Researcher: How does a small helical protein grip a surface crowded with arginines, many of them on loops? That is the problem posed by this site on a putative NAD(P)H nitroreductase from Sulfobacillus acidophilus.

The target is: MEVLEAIRTRRSVRQLKDTPIPADQLRELLEYAVWVPNHHRTEPWRFIVIQGHAQQELADLRYHAVLESRRERPDREARAQRARDEYRQSGAVIAAVQKLDAQPERRQDDFVAVNLAVYALTLAAWDRGLGSYWSTGASLAYPPLRQWLRLSDSEALVVLLRLGYPEVIPVSRRTPAETFIEWRNSPDSMH

The starting minibinder is: GVSNEVKFQIAEQINKMRNLIDLGGYLEDLEDKVFEGDKEEIIETLEELIEIVEQYLKDFPSEEKEEILKKLKELLEEVKNA

A model of the two together, with the target as the first chain:
Amino acid sequence: MEVLEAIRTRRSVRQLKDTPIPADQLRELLEYAVWVPNHHRTEPWRFIVIQGHAQQELADLRYHAVLESRRERPDREARAQRARDEYRQSGAVIAAVQKLDAQPERRQDDFVAVNLAVYALTLAAWDRGLGSYWSTGASLAYPPLRQWLRLSDSEALVVLLRLGYPEVIPVSRRTPAETFIEWRNSPDSMH
Amino acid sequence: GVSNEVKFQIAEQINKMRNLIDLGGYLEDLEDKVFEGDKEEIIETLEELIEIVEQYLKDFPSEEKEEILKKLKELLEEVKNA
């Protein structure tokens, strides 16, 4: 697949098949993840490949993380069940972990590098017919999840990435890029 | 106000939409407004969801699209009358 085609056509695919992805294929895809800009060459990433029985354990942890994070909402059980079902319905899950530098400004650069690595992984996966779906944000800070992943105090979970063959490829739209462009090459705005 | 049963029905439609439309976390933001918002915010959310279905699934031939749209419109009227 041409790179511009991959960029334009890649989707966040929520509905994935649970057909296991061969370990050799996952290793190949992860080789592409490290070919991204990394400002201080810190190589701040660590990838945990989760399949089989471990994937079931993760799905149960996601259930509990969601159930406990929204205790007063009436929909928390339904949301927890959906989270578990989603993690079960994947070919693999990749946990992208960041090594935390002591200097705050390096942590920001490293955070960018880890997210670039995950994005490169999603494009490589898309080229092989694999969809992906990102989980980010506060729900990844659930302490039993950190313990289960064996994260040290100097590590942070940045992304849980579900990978699999798409059951349904969703549609998407974008506001034309022109609306976001300011040109600084003209003395006045005649147009 | 708006019953939990109605809110669960709206969330069910949002869940179906998440399978068909790639909007990242925006549909989750709208779902949060359904459960955390007042009647006016839920009406605005339903109107937004209807617009999303009509705009994004315009050329997508699917009975599921028509079912989602019909249910959202029914729920909008139900919420307005609550």

Modeller: Every structure and outcome here is a computational prediction, and none comes from an assay. Each mutant is compared with the baseline, the best design so far.

Researcher: What does I21L+E63P do, in the loop after helix 1 and in helix 4?

Modeller: Predicted binding is greatly improved, and this becomes the baseline. Binder residue 21 only grazes target Pro170 and Val171 either way, and residue 63 has no lasting contact, so neither explains the gain directly or can be credited alone. Elsewhere, target Arg14 trades hydrogen bonds with binder Asn15 and Asn19 for a salt bridge with Glu28, and binder Gln55 gains a hydrogen bond to target Arg173.

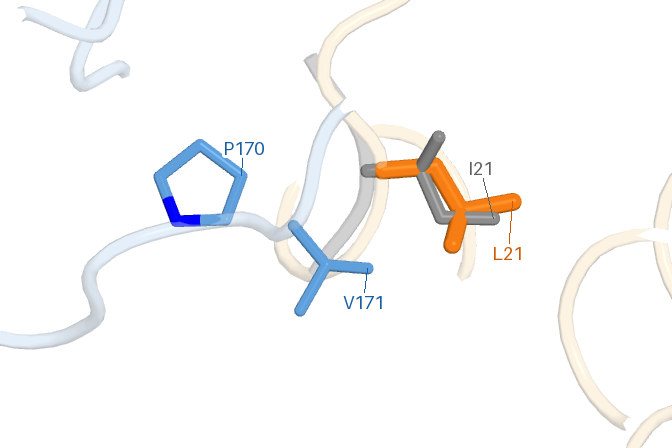
I21L beside target Pro170 and Val171, with the old side chain gray, the new one orange and target residues blue. In every panel, a dashed line is a polar contact in that particular model; the text follows the consensus of the predictions, so the two can differ.

Researcher: And E28I, in helix 2?

Modeller: It scores far below the baseline. Glutamate pairs with target Arg14, whereas the isoleucine mutant cannot be placed reliably. A branched hydrocarbon may suit this charged neighbourhood poorly.

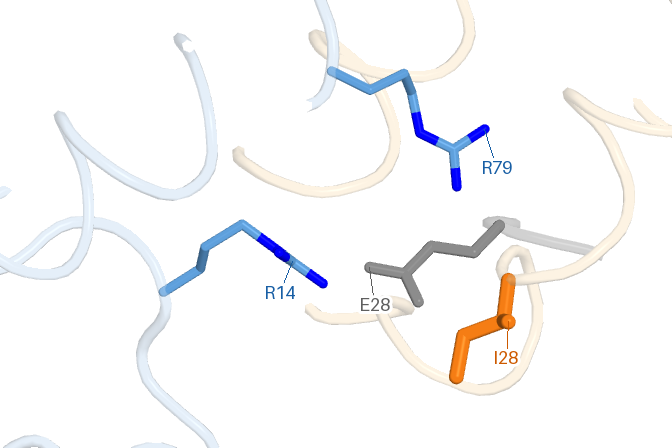
E28I laid onto the baseline pose, near target Arg14 and Arg79.

Researcher: What about N19D, in helix 1?

Modeller: Predicted binding is essentially unchanged, so the baseline stays. Aspartate still lies against target Gln15, adding a hydrogen bond to it and a salt bridge to target Arg14. Binder Glu28 loses its bridge to that arginine, so the changes may cancel.

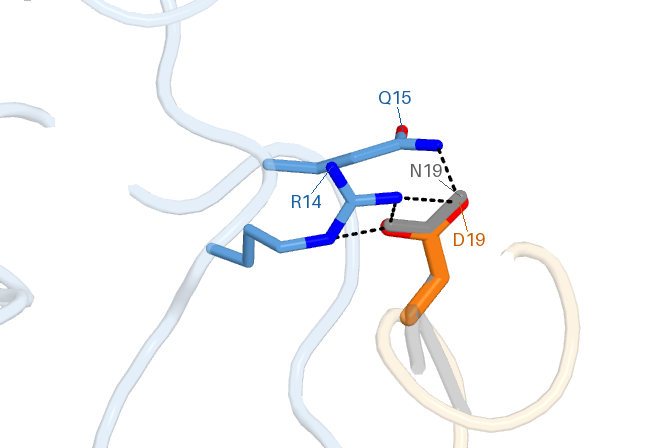
N19D with target Arg14 and Gln15.

Researcher: And the shorter acid, E28D?

Modeller: It scores about level with the baseline and is not kept. The salt bridge goes, leaving aspartate just brushing target Arg14 and Arg79. That bridge therefore seems dispensable, and its loss alone is unlikely to explain the isoleucine result.

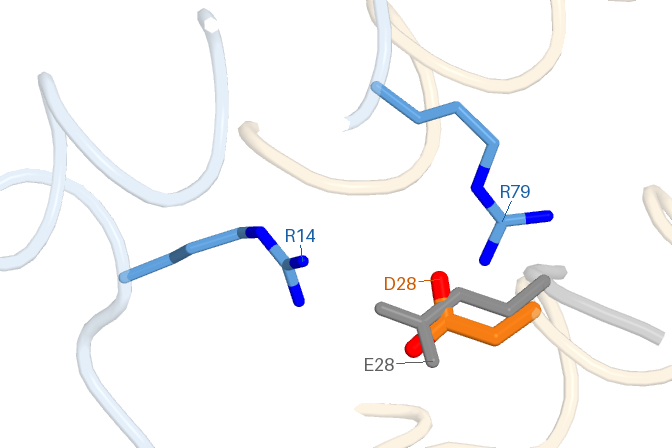
E28D with target Arg14 and Arg79.

Researcher: How does L20Q+E28N fare, across helices 1 and 2?

Modeller: Predicted binding is sharply reduced, with no trustworthy pose. In the baseline, binder Leu20 shares a backbone hydrogen bond with target Val171. Glutamine could make that bond too, so the cause may be altered packing around it, the lost charge at binder position 28, or both.

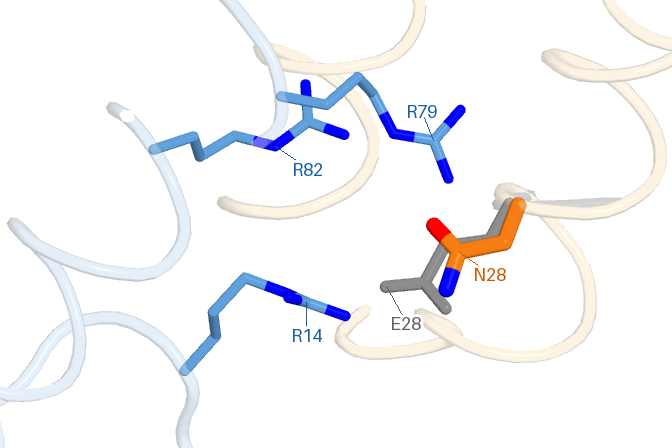
E28N laid onto the baseline pose, near target Arg14, Arg79 and Arg82.

Researcher: What about Y56V+D59F, in helix 3?

Modeller: This mutant scores far below the baseline. Binder Tyr56 rests against target Val171, Ser172 and Arg173, while valine scarcely reaches Val171. Phenylalanine touches target Arg173 but gives up the salt bridge made by binder Asp59. Either loss could matter.

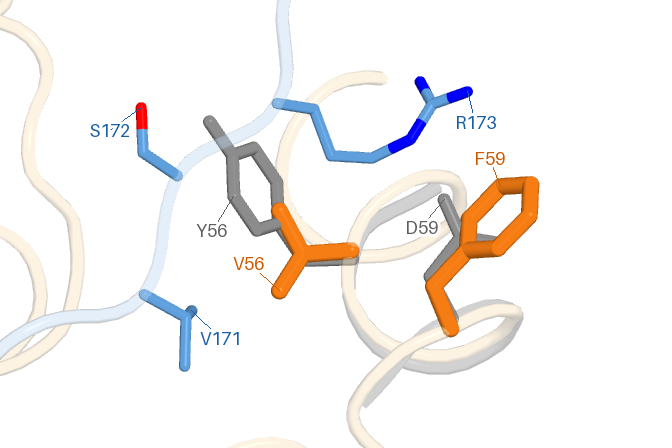
Y56V+D59F with target Val171, Ser172 and Arg173.

Researcher: And G24W, in helix 2?

Modeller: Predicted binding is greatly reduced, and no dependable complex emerges. The glycine sits at the edge of contact with target Arg14 and Tyr133, where there is probably no room for an indole ring.

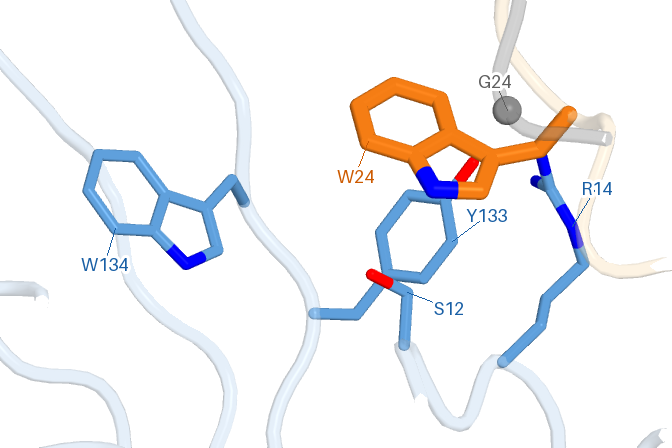
G24W laid onto the baseline pose, near target Ser12, Arg14, Tyr133 and Trp134.

Researcher: What does Y56W+F60M do, in helix 3 and the following loop?

Modeller: It scores far below the baseline. Of tyrosine's three target partners, tryptophan keeps only Val171, and methionine loses the contact that binder Phe60 makes with that valine. Side-chain shape seems important here, though the two effects cannot be separated.

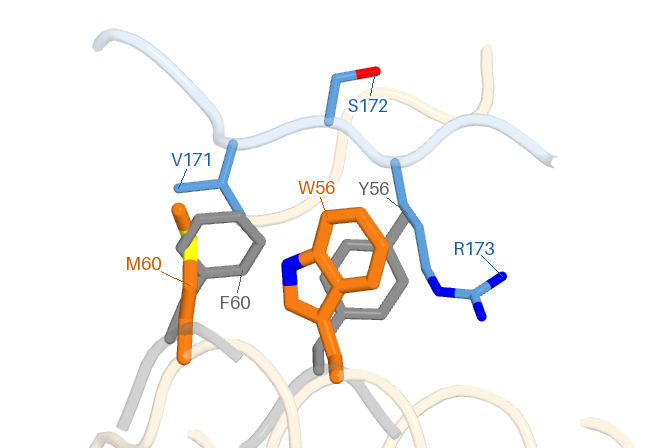
Y56W+F60M with target Val171, Ser172 and Arg173.

Researcher: And Y56L alone?

Modeller: Predicted binding is strongly reduced. Leucine only skims target Val171, and binder Gln55 loses its hydrogen bond to target Arg173. This isolates position 56, suggesting that a hydrophobic side chain is not enough and that tyrosine's flat ring fits along this target loop.

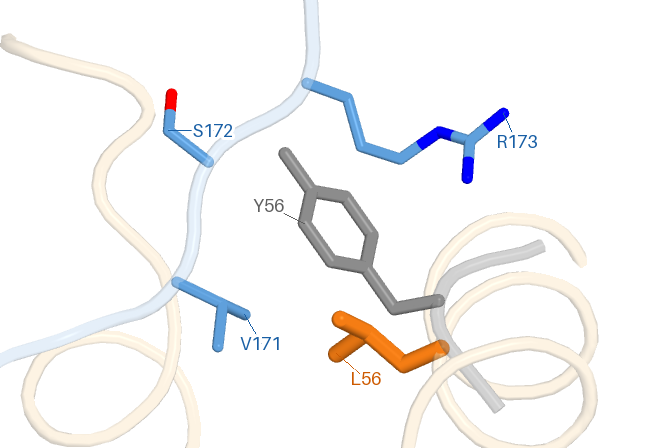
Y56L with target Val171, Ser172 and Arg173.

Researcher: What about D32F+Y56L, which adds a helix 2 substitution?

Modeller: The pair scores far below the baseline, with no reliable pose. Phenylalanine cannot form the salt bridges that binder Asp32 makes with target Arg73 and Arg79. Its share of the loss is unclear, since Y56L is already costly alone.

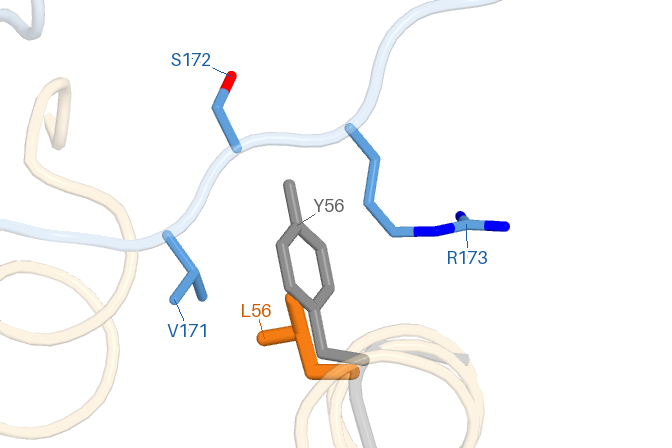
Y56L from the double mutant laid onto the baseline pose, near target Val171, Ser172 and Arg173.

Researcher: And R18M, in helix 1?

Modeller: Predicted binding is improved, and R18M joins I21L+E63P in the baseline. Binder Arg18 holds a positive charge close to target Arg14 and Arg82. Methionine keeps the packing against Arg14 and presumably relieves the repulsion. That arginine also regains its hydrogen bonds with binder Asn15 and Asn19, while losing its bridge to Glu28.

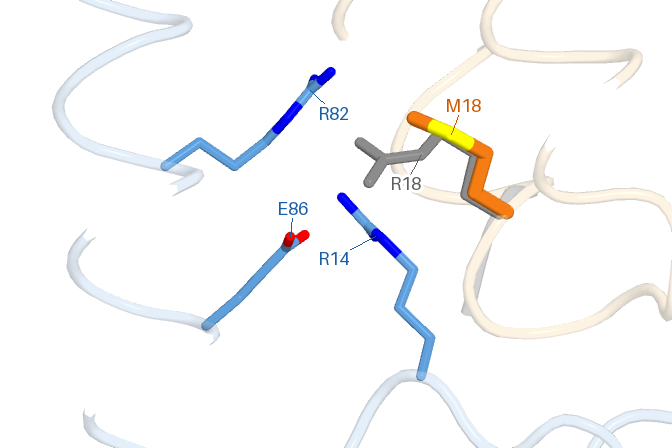
R18M with target Arg14, Arg82 and Glu86.

Researcher: How does Y56E fare?

Modeller: It scores below the new baseline. Glutamate might be expected to pair with target Arg173, but it makes only glancing contact there and at Val171, and the hydrogen bond from binder Gln55 goes. Charge apparently cannot replace the ring's packing.

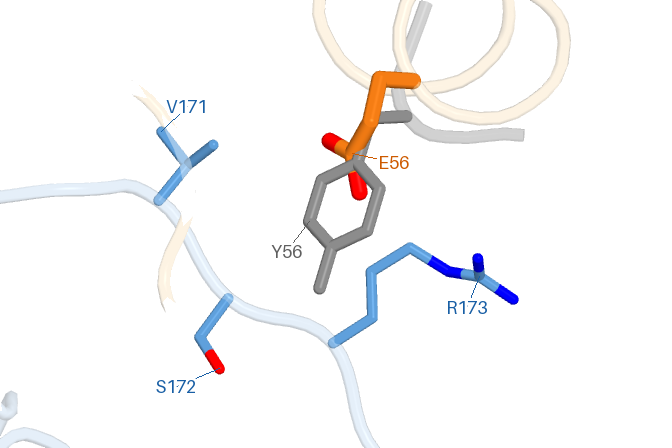
Y56E with target Val171, Ser172 and Arg173.

Researcher: What about D22M, in the loop after helix 1?

Modeller: Predicted binding is greatly reduced, and the mutant has no convincing placement. Binder Asp22 makes a backbone hydrogen bond with target Val171, a hydrogen bond to Ser172 and a salt bridge with Arg174. Methionine lacks the carboxylate, which probably undoes this network.

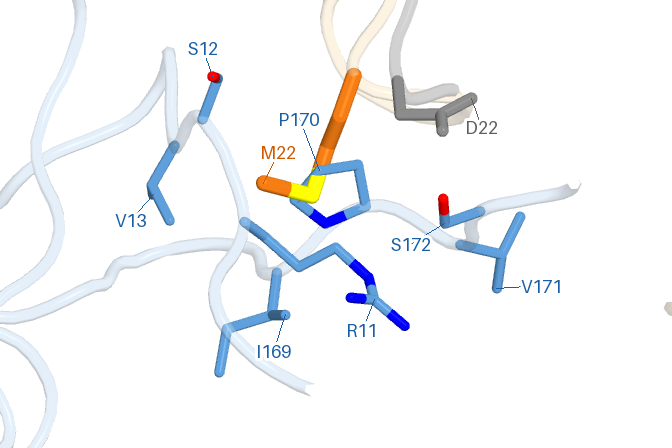
D22M laid onto the baseline pose, near target Arg11, Ser12, Pro170, Val171 and Ser172.

Researcher: And N19D, now alongside binder Met18?

Modeller: Predicted binding is again about unchanged, so asparagine stays. Its hydrogen bond to target Arg14 becomes a salt bridge in the mutant, which adds a hydrogen bond to target Gln15. No other bridge is lost this time, so the earlier trade is an incomplete explanation. Perhaps stripping water from the carboxylate offsets the gain.

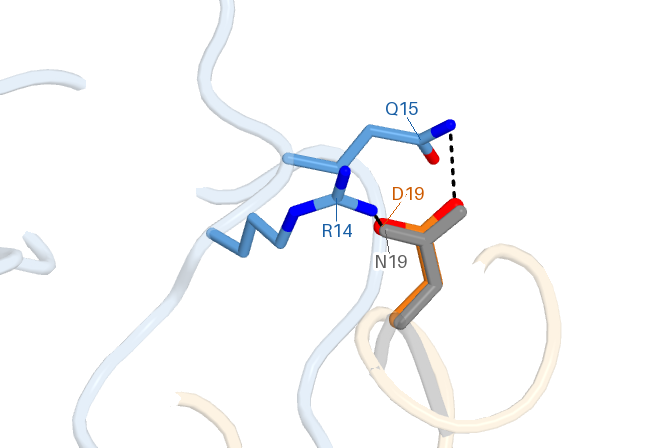
N19D with target Arg14 and Gln15.

Researcher: What does D32K do?

Modeller: It scores below the baseline. Aspartate here bridges target Arg70, Arg73 and Arg79, while lysine hardly meets Arg73. Reversing the charge likely turns attraction into repulsion.

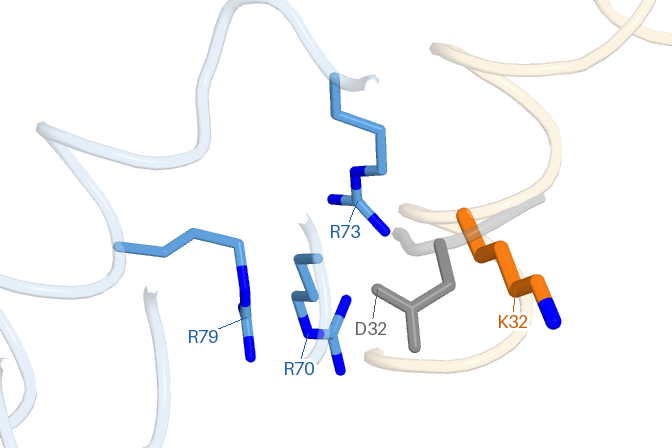
D32K with target Arg70, Arg73 and Arg79.

Researcher: Which design is best overall?

Modeller: The one carrying R18M+I21L+E63P, which scores far above the start and has a confidently predicted interface.

Its sequence is: GVSNEVKFQIAEQINKMMNLLDLGGYLEDLEDKVFEGDKEEIIETLEELIEIVEQYLKDFPSPEKEEILKKLKELLEEVKNA

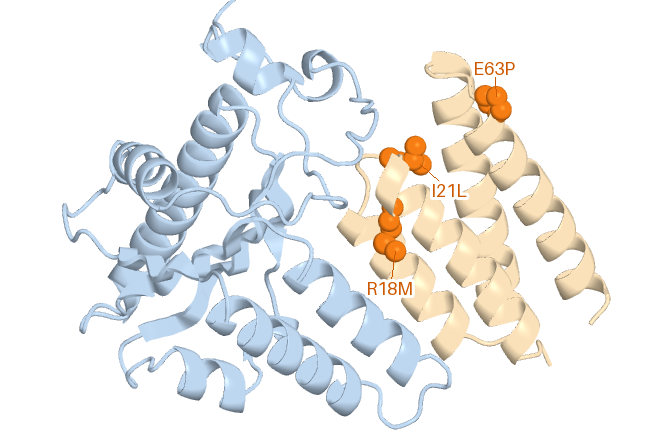
The final complex, with the target pale blue, the binder pale orange and the side chains of R18M+I21L+E63P as orange spheres.

Researcher: So what does this target want from a binder?

Modeller: The predictions favor well-placed acids facing its arginines: binder Asp32 against target Arg70, Arg73 and Arg79, and binder Asp22 against target Arg174. Binder Glu31, Glu36 and Asp59 add salt bridges, though none is varied alone. An extra acid at binder position 19 brings no clear benefit.

They also favor close packing along the target loop from Val171 to Arg173, with tyrosine at binder position 56, Phe60 beside it and backbone hydrogen bonds from Leu20 and Asp22. Binder Phe8 and Phe35, both unvaried, cover target Pro74 and Asp75. Near target Arg14, the preference is for neutral methionine at binder position 18, tiny glycine at 24 and either acid at 28. Binder Leu21 and Pro63 are favored as a pair.

The predictions argue against positive charge at binder positions 18 and 32, bulk at 24, hydrophobic replacements for the acids at 22 and 28, and giving up Tyr56.